# Tuning a minibinder against a DUF3575 protein

The target was a bacterial DUF3575 domain-containing protein.

Target sequence: MKCLWVILFVIPLFAQDINKHNISLGMFDDKTGISFIGYSYNIRQTEMDEFFIGAGTMIMGFTGSAGWKHYYKKSKLSFYSVLLGQGFMHFGGSGFMPTVALGAEYNLTKSTQVKFGFFGGIHLGGTSGESGDDIGGFPFIGLSRKF

Starting binder: MEELFRAFRRIKRRILRRYRHNPRLHRALRFLLDNIEIGMEAFYDYFMVPDRGPGHARRVRRRFWRRFLRIVRRFLA

In silico complex, binder last:
């Protein structure tokens, strides 16, 4: 009885969220930050904007994120920006890093994209002896699939 | 940490050996896995290693970009 109720509740939730779920694989990601494998969910999406939460892993730790992705043009090759707040936990501690990204995505299919670009941000929970240059950017590149 | 990196490199070699007879897939997988490898190392050096004095973050970032550009050049050749 109780297992049947759980199954009935969970199945409709999966069926309701077409194309709001996203899985990514690559070196870093626009939605899940400093991760190699990530999942995100669009809480709200419009023609040009996606507001999302996400989670990912860099193998030695995990990220959780929330943000706003804004497309300037949507076509086979799309350009966008992302404002992201990411938190991460790893074996040595935790941190928080707001970031801004500029990127492009190439639509291999309606559901599969190659993403690449740059992001940069401020690390608010780590240790760094260098001032001024810690805002430098990193590239990201990877694949994503919506479902 | 060194054990984690060795394990990843072992998995990378196994994957690349499995697809060695498909040149396009092998090239794409090598690009991806090499990038993940340098990304793991950069994350460790940048966020997990305690502050090692002035210029540490810049040195990690410069090494990462140098390695990234090498991977890109190899992919494009």
């Amino acid at each position: 009885m109780k297992c049947l109720w759980v199954i009935l509740f969970v199945i409709p939730l999966f069926a309701q969220d077409i194309n709001k779920h996203n899985i990514s694989l690559g070196m870093f990601d626009d939605k899940t930050g400093i991760s190699f494998i990530g999942y995100s969910y669009n809480i709200r999406q419009t023609e040009m904007d996606e507001f999302f939460i996400g989670a990912g892993t860099m193998i030695m730790g995990f990220t959780g994120s929330a943000g706003w992705k804004h497309y300037y043009k949507k076509s086979k090759l799309s350009f966008y920006s992302v404002l992201l707040g990411q938190g991460f936990m790893h074996f040595g501690g935790s941190g928080f890093m707001p970031t801004v990204a500029l990127g492009a995505e190439y639509n291999l299919t309606k559901s599969t994209q190659v993403k690449f670009g740059f992001f940069g941000g401020i690390h608010l929970g780590g240790t760094s002896g260098e001032s001024g240059d810690d805002i430098g950017g990193f590239p990201f590149i990877g694949l994503s699939r919506k479902f | 940490m060194e054990e984690l990196f060795r394990a990843f490199r072992r998995i990378k070699r196994r994957i690349l050996r499995r697809y060695r007879h498909n040149p396009r897939l092998h090239r794409a997988l090598r690009f991806l896995l090499d990038n993940i490898e340098i990304g793991m190392e950069a994350f460790y050096d940048y966020f997990m290693v305690p502050d090692r004095g002035p210029g540490h973050a810049r040195r990690v970032r410069r090494r990462f970009w140098r390695r990234f550009l090498r991977i890109v050049r190899r992919f494009l050749a």

All structures, and all verdicts on binding, were computed rather than measured.

## 1. F47Y

In binder helix 2, F47 packed against the target's I34, F88, M97 and H123. According to the structural model, F47Y decreased binding. The mutant had no reliable pose, so the starting design remained the incumbent. Perhaps the added hydroxyl was awkward to bury in this setting.

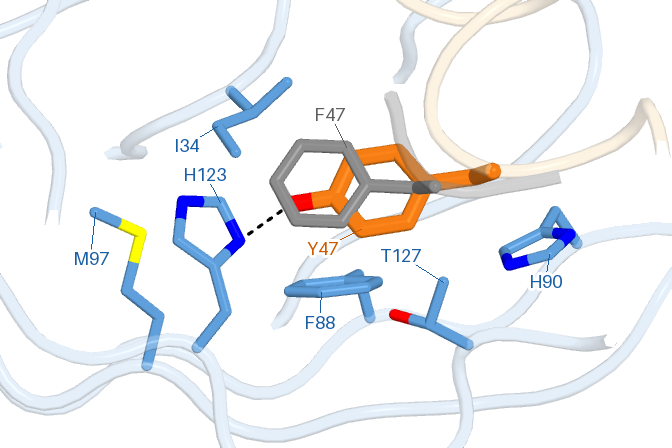
F47Y near target I34, F88, M97 and H123, with the old side chain gray, the new one orange and target residues blue. Throughout, dashed lines are the polar contacts of just the one model drawn; only those that persist from model to model count as bonds in the text.

## 2. F47L and R58Y

This mutant swapped F47 again, along with helix 3's R58, which formed a salt bridge with target D133. The pair was predicted to disfavor binding. No dependable pose emerged, and losing either the ring or the charge could have been responsible.

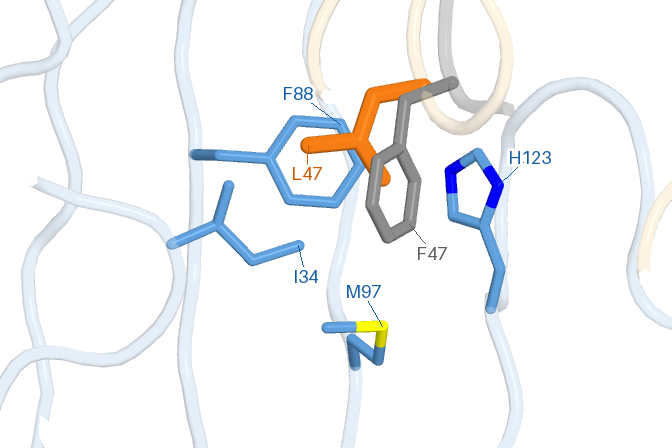
F47L beside target I34, F88, M97 and H123.

## 3. H56K

H56, in binder helix 3, only grazed target E130. H56K was expected to raise affinity and joined the incumbent. Lysine made no lasting target contact, leaving the gain unexplained.

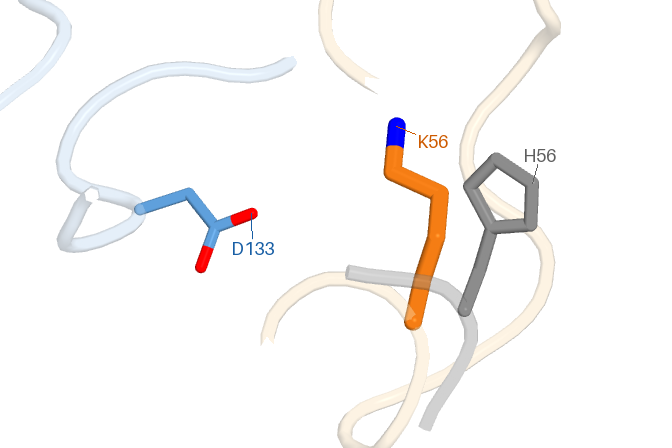
H56K with target D133.

## 4. F43L

Helix 2's F43 lay against target I34, M58, M60, F88 and H90. With F43L, the binder was predicted to bind more avidly, and the swap was kept.

Leucine exchanged target F88 and H90 for F28 and F36. Target M60 lost the binder's L4, F5 and M40 but gained Y44, while binder L4 reached target I59 and binder I36 reached target G26. The smaller, still oily side chain probably let the helices settle differently.

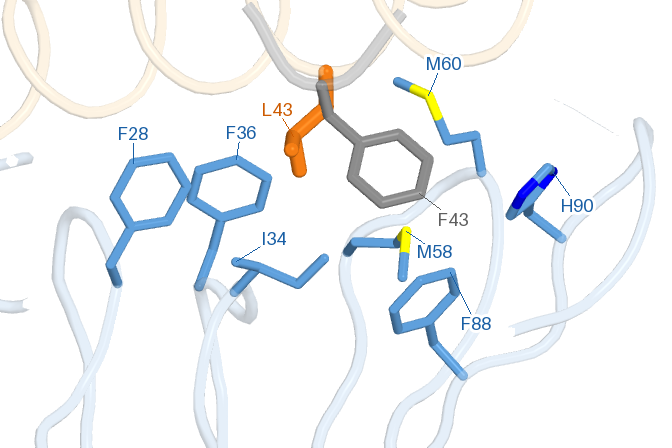
F43L among target F28, I34, F36, M58, M60, F88 and H90.

## 5. N35M

N35, in helix 2, rested on target M27. The model showed binding essentially unaffected by N35M, so the incumbent stayed. Methionine also reached target I141, but binder D51 came close to target E130, and repulsion between those acids may have offset the extra packing.

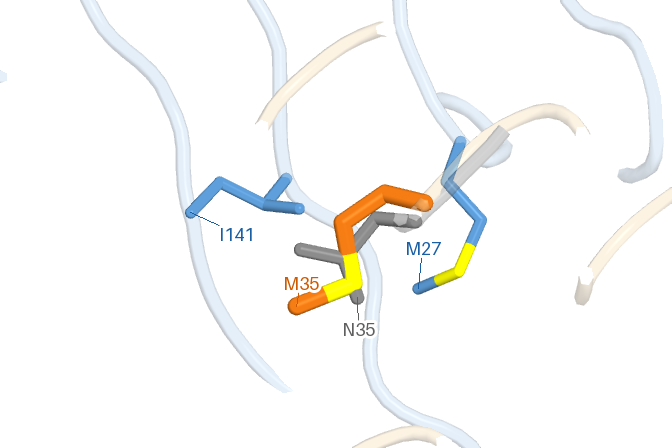
N35M beside target M27 and I141.

## 6. I36L and F68W

Helix 2's I36 contacted target G26 and F36, while helix 3's F68 contacted target M27, P139 and I141. Together, the swaps were computed to disfavor binding and were dropped. Leucine kept its partners, but tryptophan missed I141, and binder M40 left target I59. Either change of shape might have loosened the fit.

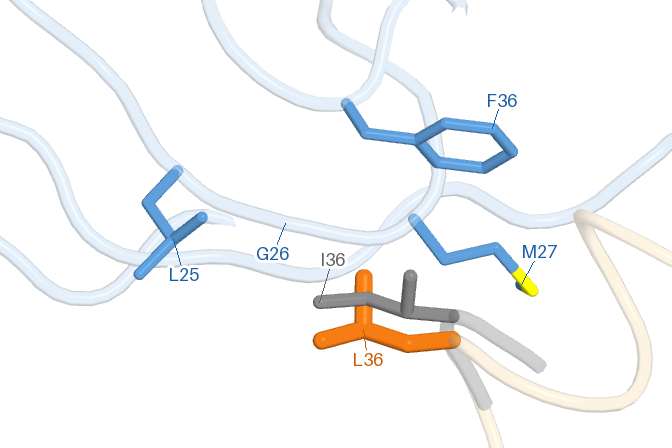
I36L near target L25, G26, M27 and F36.

## 7. F64D

F64, in helix 3, sat among target M27, F28, F138 and P139. F64D was expected to lower affinity sharply and was rejected. The mutant lacked a credible pose, probably because a small, charged side chain could neither cover this oily patch nor shed its water cheaply.

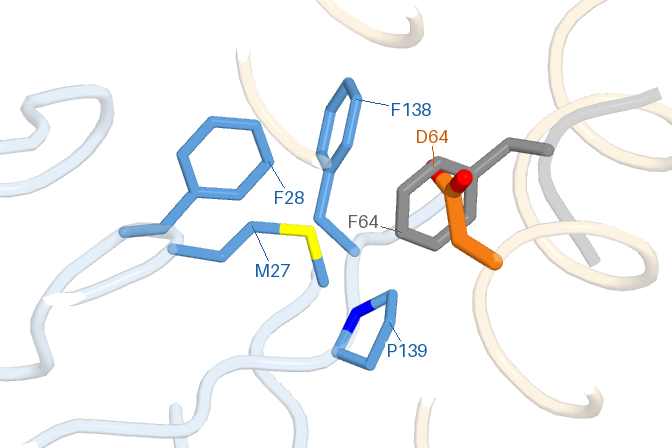
F64D among target M27, F28, F138 and P139.

## 8. F31K

Helix 2's F31 leaned on target I141. The F31K binder was predicted to bind far less avidly than the incumbent and could not be placed with confidence. Even this modest contact apparently needed a nonpolar residue, though the ring may also have supported the binder's fold.

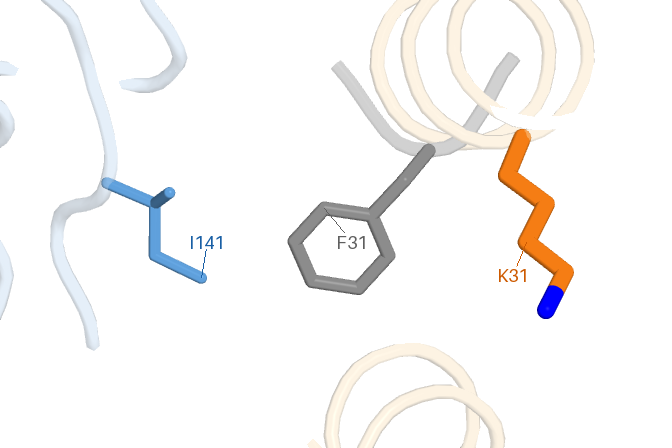
F31K near target I141, with the mutant overlaid on the earlier design's pose.

## 9. L32Y and P54N

L32, in helix 2, touched target L25, and P54, in a binder loop, brushed target E130. In the model, the pair greatly decreased binding and was discarded. With no trustworthy pose, both crowding by tyrosine and a floppier loop without proline remained plausible.

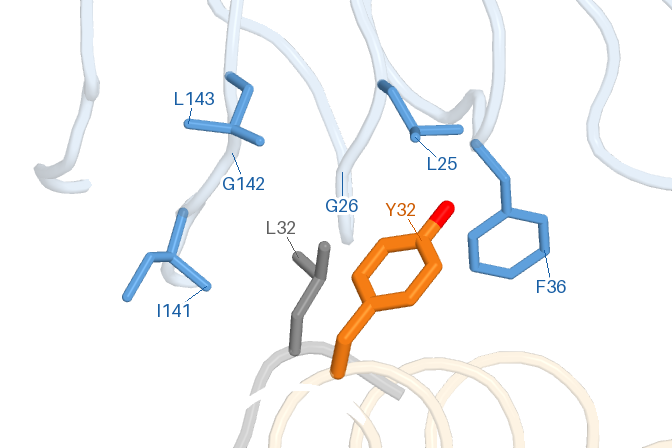
L32Y near target L25, G26, F36 and I141.

## 10. R52H and F64Y

The binder's loop residue R52 skimmed target E130, while F64 occupied the target patch around M27 and F138. These swaps were predicted to disfavor binding and were not kept.

Neither new residue held a steady target contact, and binder Y44 left target M60. Gains elsewhere, including a backbone hydrogen bond from binder A57 to target D133, did not compensate. Tyrosine's hydroxyl may have suited the patch poorly, but R52H could have contributed.

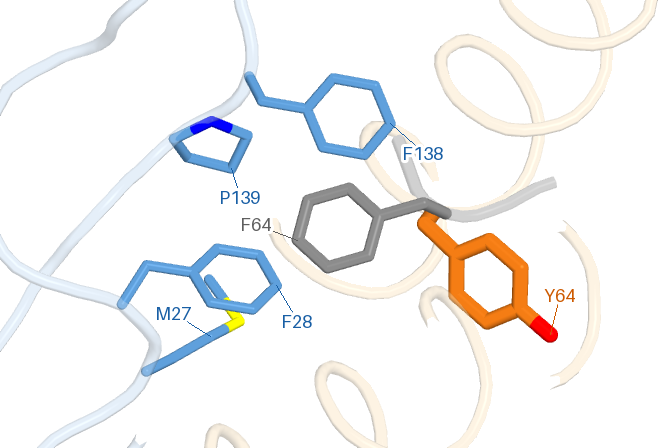
F64Y with target M27, F28, F138 and P139.

## 11. K56L

Binder K56 had at most a fleeting contact with target E130. K56L was expected to leave affinity roughly intact, and lysine stayed. Leucine merely grazed target G129, suggesting that positive charge was not essential here.

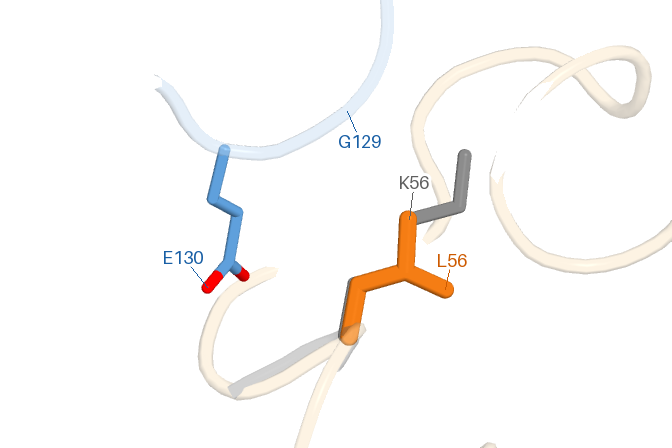
K56L near target G129 and E130.

## 12. G53P and W65Y

Loop residue G53 barely reached target E130. Helix 3's W65 packed against target F118, F138 and P139 and hydrogen-bonded to the target's G137 backbone. The mutant was predicted to bind about as avidly as the incumbent, which stood.

Proline made no stable contact. Tyrosine lost F118 and F138 but packed against G137 and P139 and kept the hydrogen bond, apparently covering much of tryptophan's job.

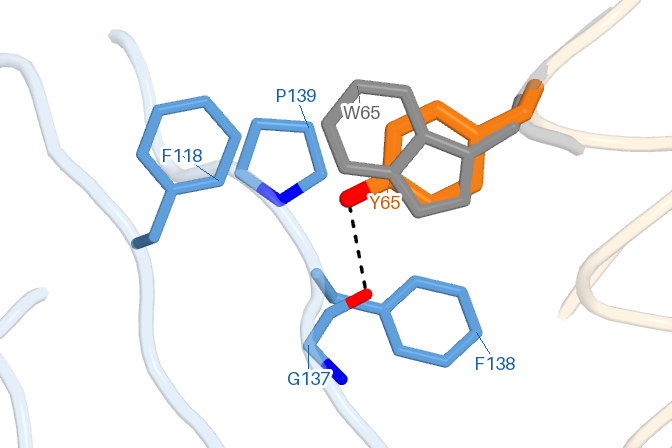
W65Y beside target F118, G137, F138 and P139.

## 13. K56L and F68M

The peripheral K56 was swapped again, this time with F68, which covered target M27, P139 and I141. According to the model, binding fell steeply, and the incumbent held. No convincing pose was found. Since K56L alone had been neutral, suspicion fell on F68M, whose flexible chain may have been a poor substitute for a flat ring.

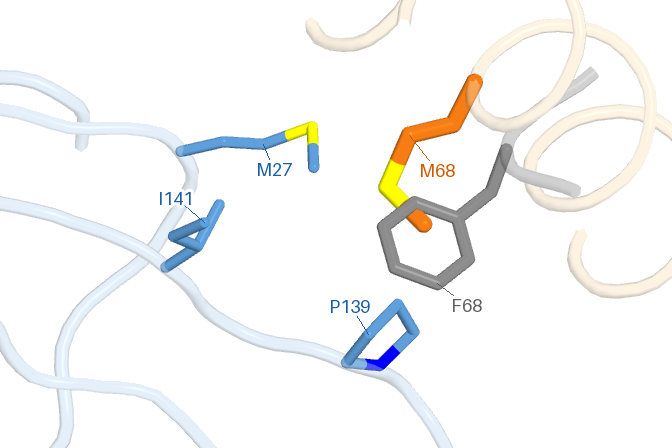
F68M beside target M27, P139 and I141.

## 14. N35L and M48L

In helix 2, N35 touched target M27, and M48 now touched target F91 and G92. The pair was computed to favor binding, and both swaps entered the incumbent.

Binder L35 spanned target M27 and I141, L48 met target M60 and F91, and binder L4 regained M60. Better hydrophobic coverage was the likely reason, but neither swap was tested alone, and N35M had reached I141 without benefit.

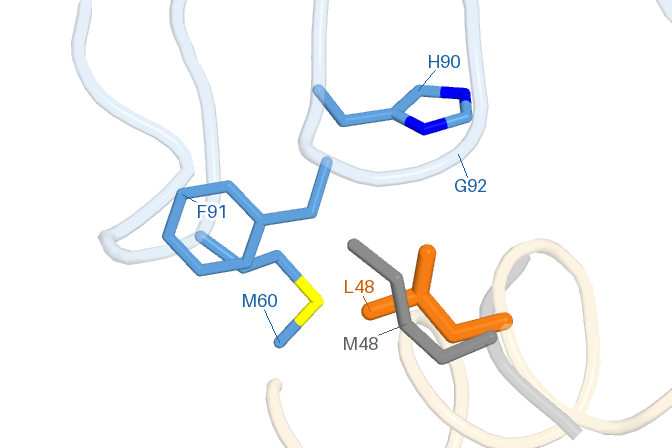
M48L near target M60, H90, F91 and G92.

## 15. F5L and D51N

Helix 1's F5 brushed target M60, while the binder's loop residue D51 had no regular partner. The swaps were expected to lower affinity and were dropped.

Neither replacement engaged the target steadily. Binder L4 moved from target I59 to F91, while binder I36 and Y44 lost target G26 and M60, respectively. The effect therefore seemed indirect.

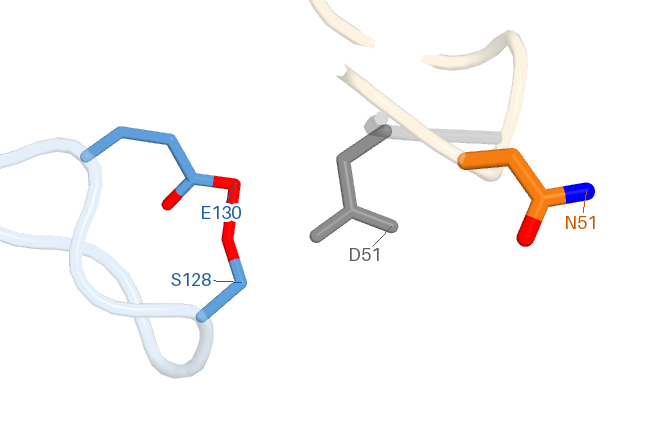
D51N near target S128 and E130.

## 16. I36Y

Binder I36 sat against the target's strand residues G26 and F36. The I36Y binder was predicted to bind much less avidly and was rejected.

Tyrosine added target L25 and M27 and hydrogen-bonded to the G26 and F36 backbones, while binder K56 formed a salt bridge with target E130. However, binder L4, L32 and M40 lost target M60, L25 and I59, respectively. The bulky ring probably gained its contacts by prying other parts of the interface apart.

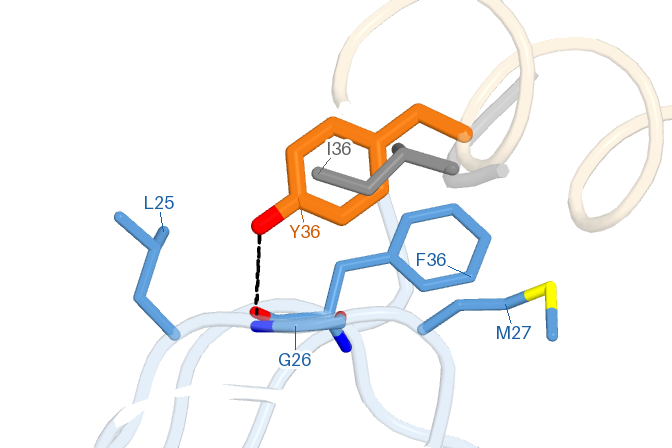
I36Y against target L25, G26, M27 and F36.

## 17. F47Y and K56H

Binder F47 now contacted target I34, M58, F88, H90 and H123, while K56 had no steady partner. The model left binding about the same with both swaps, so neither was adopted.

Tyrosine traded M58 for target E130 and hydrogen-bonded to H123, while histidine stayed unengaged. Both changes ran against earlier results, from mutants 1 and 3, so the repacked interface may have accommodated them differently.

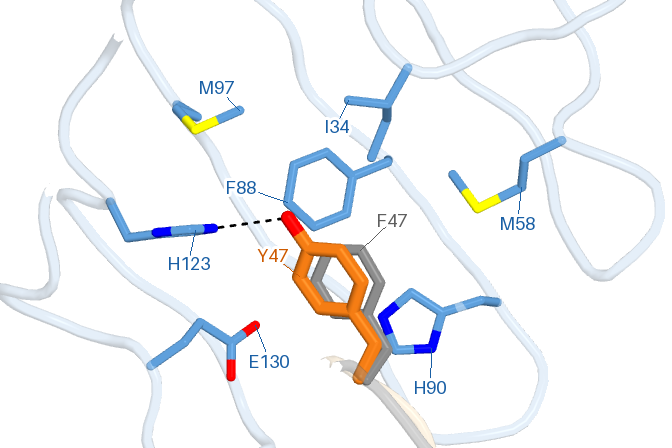
F47Y among target I34, M58, F88, H90, H123 and E130.

## 18. M40I and F64W

Helix 2's M40 touched target F36 and I59, and binder F64 touched target M27, F28, F138 and P139. The pair was predicted to disfavor binding strongly and was discarded.

Isoleucine kept its partners, but tryptophan lost F28. Binder W65 also left target F138, L4 left target M60, and Y46 lost its hydrogen bond to target D133. An oversized ring could explain this, though M40I was not ruled out.

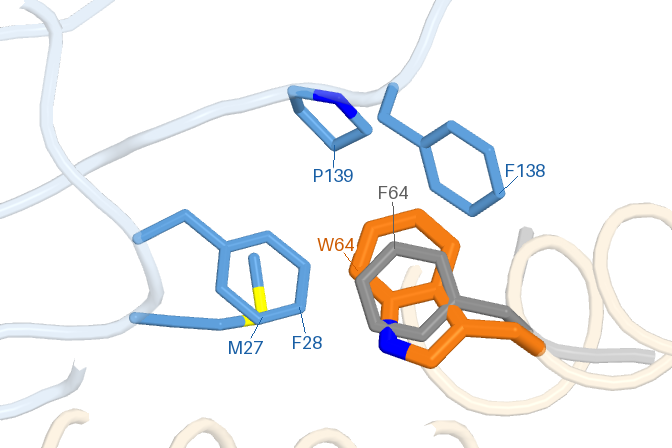
F64W among target M27, F28, F138 and P139.

## The final design

The best design came from mutant 14 and carried N35L, F43L, M48L and H56K. It had a confidently modelled interface and was predicted to bind far better than the starting binder.

Final binder: MEELFRAFRRIKRRILRRYRHNPRLHRALRFLLDLIEIGMEALYDYFLVPDRGPGKARRVRRRFWRRFLRIVRRFLA

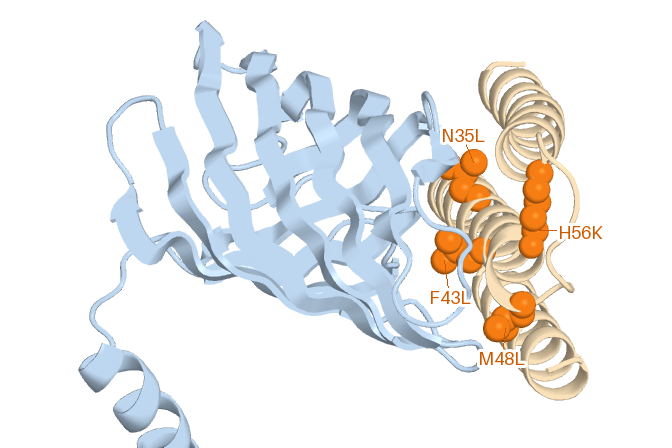
The final complex, with the target pale blue, the binder pale orange and the changed side chains as orange spheres.

## What this target wants

The predictions favored a broad, closely fitted hydrophobic face. On binder helix 2, that meant leucine at 43 against target F28, I34, F36, M58 and M60, and leucines at 35 and 48 as a pair. F31, L32 and the compact I36 covered the target's strands, while M40 and helix 1's L4 met the loop around target I59. Position 47 seemed to suit an aromatic ring.

On helix 3, the predictions favored phenylalanines at 64 and 68 over target M27 and P139, with an aromatic hydrogen-bond donor at 65 for the target's G137 backbone. Lysine at 56 helped early, but the position proved tolerant.

The clearest things to avoid were charge at 31 or 64 and a bulky ring at 36. Extra contacts were no guarantee of better predicted binding, especially when they cost packing elsewhere.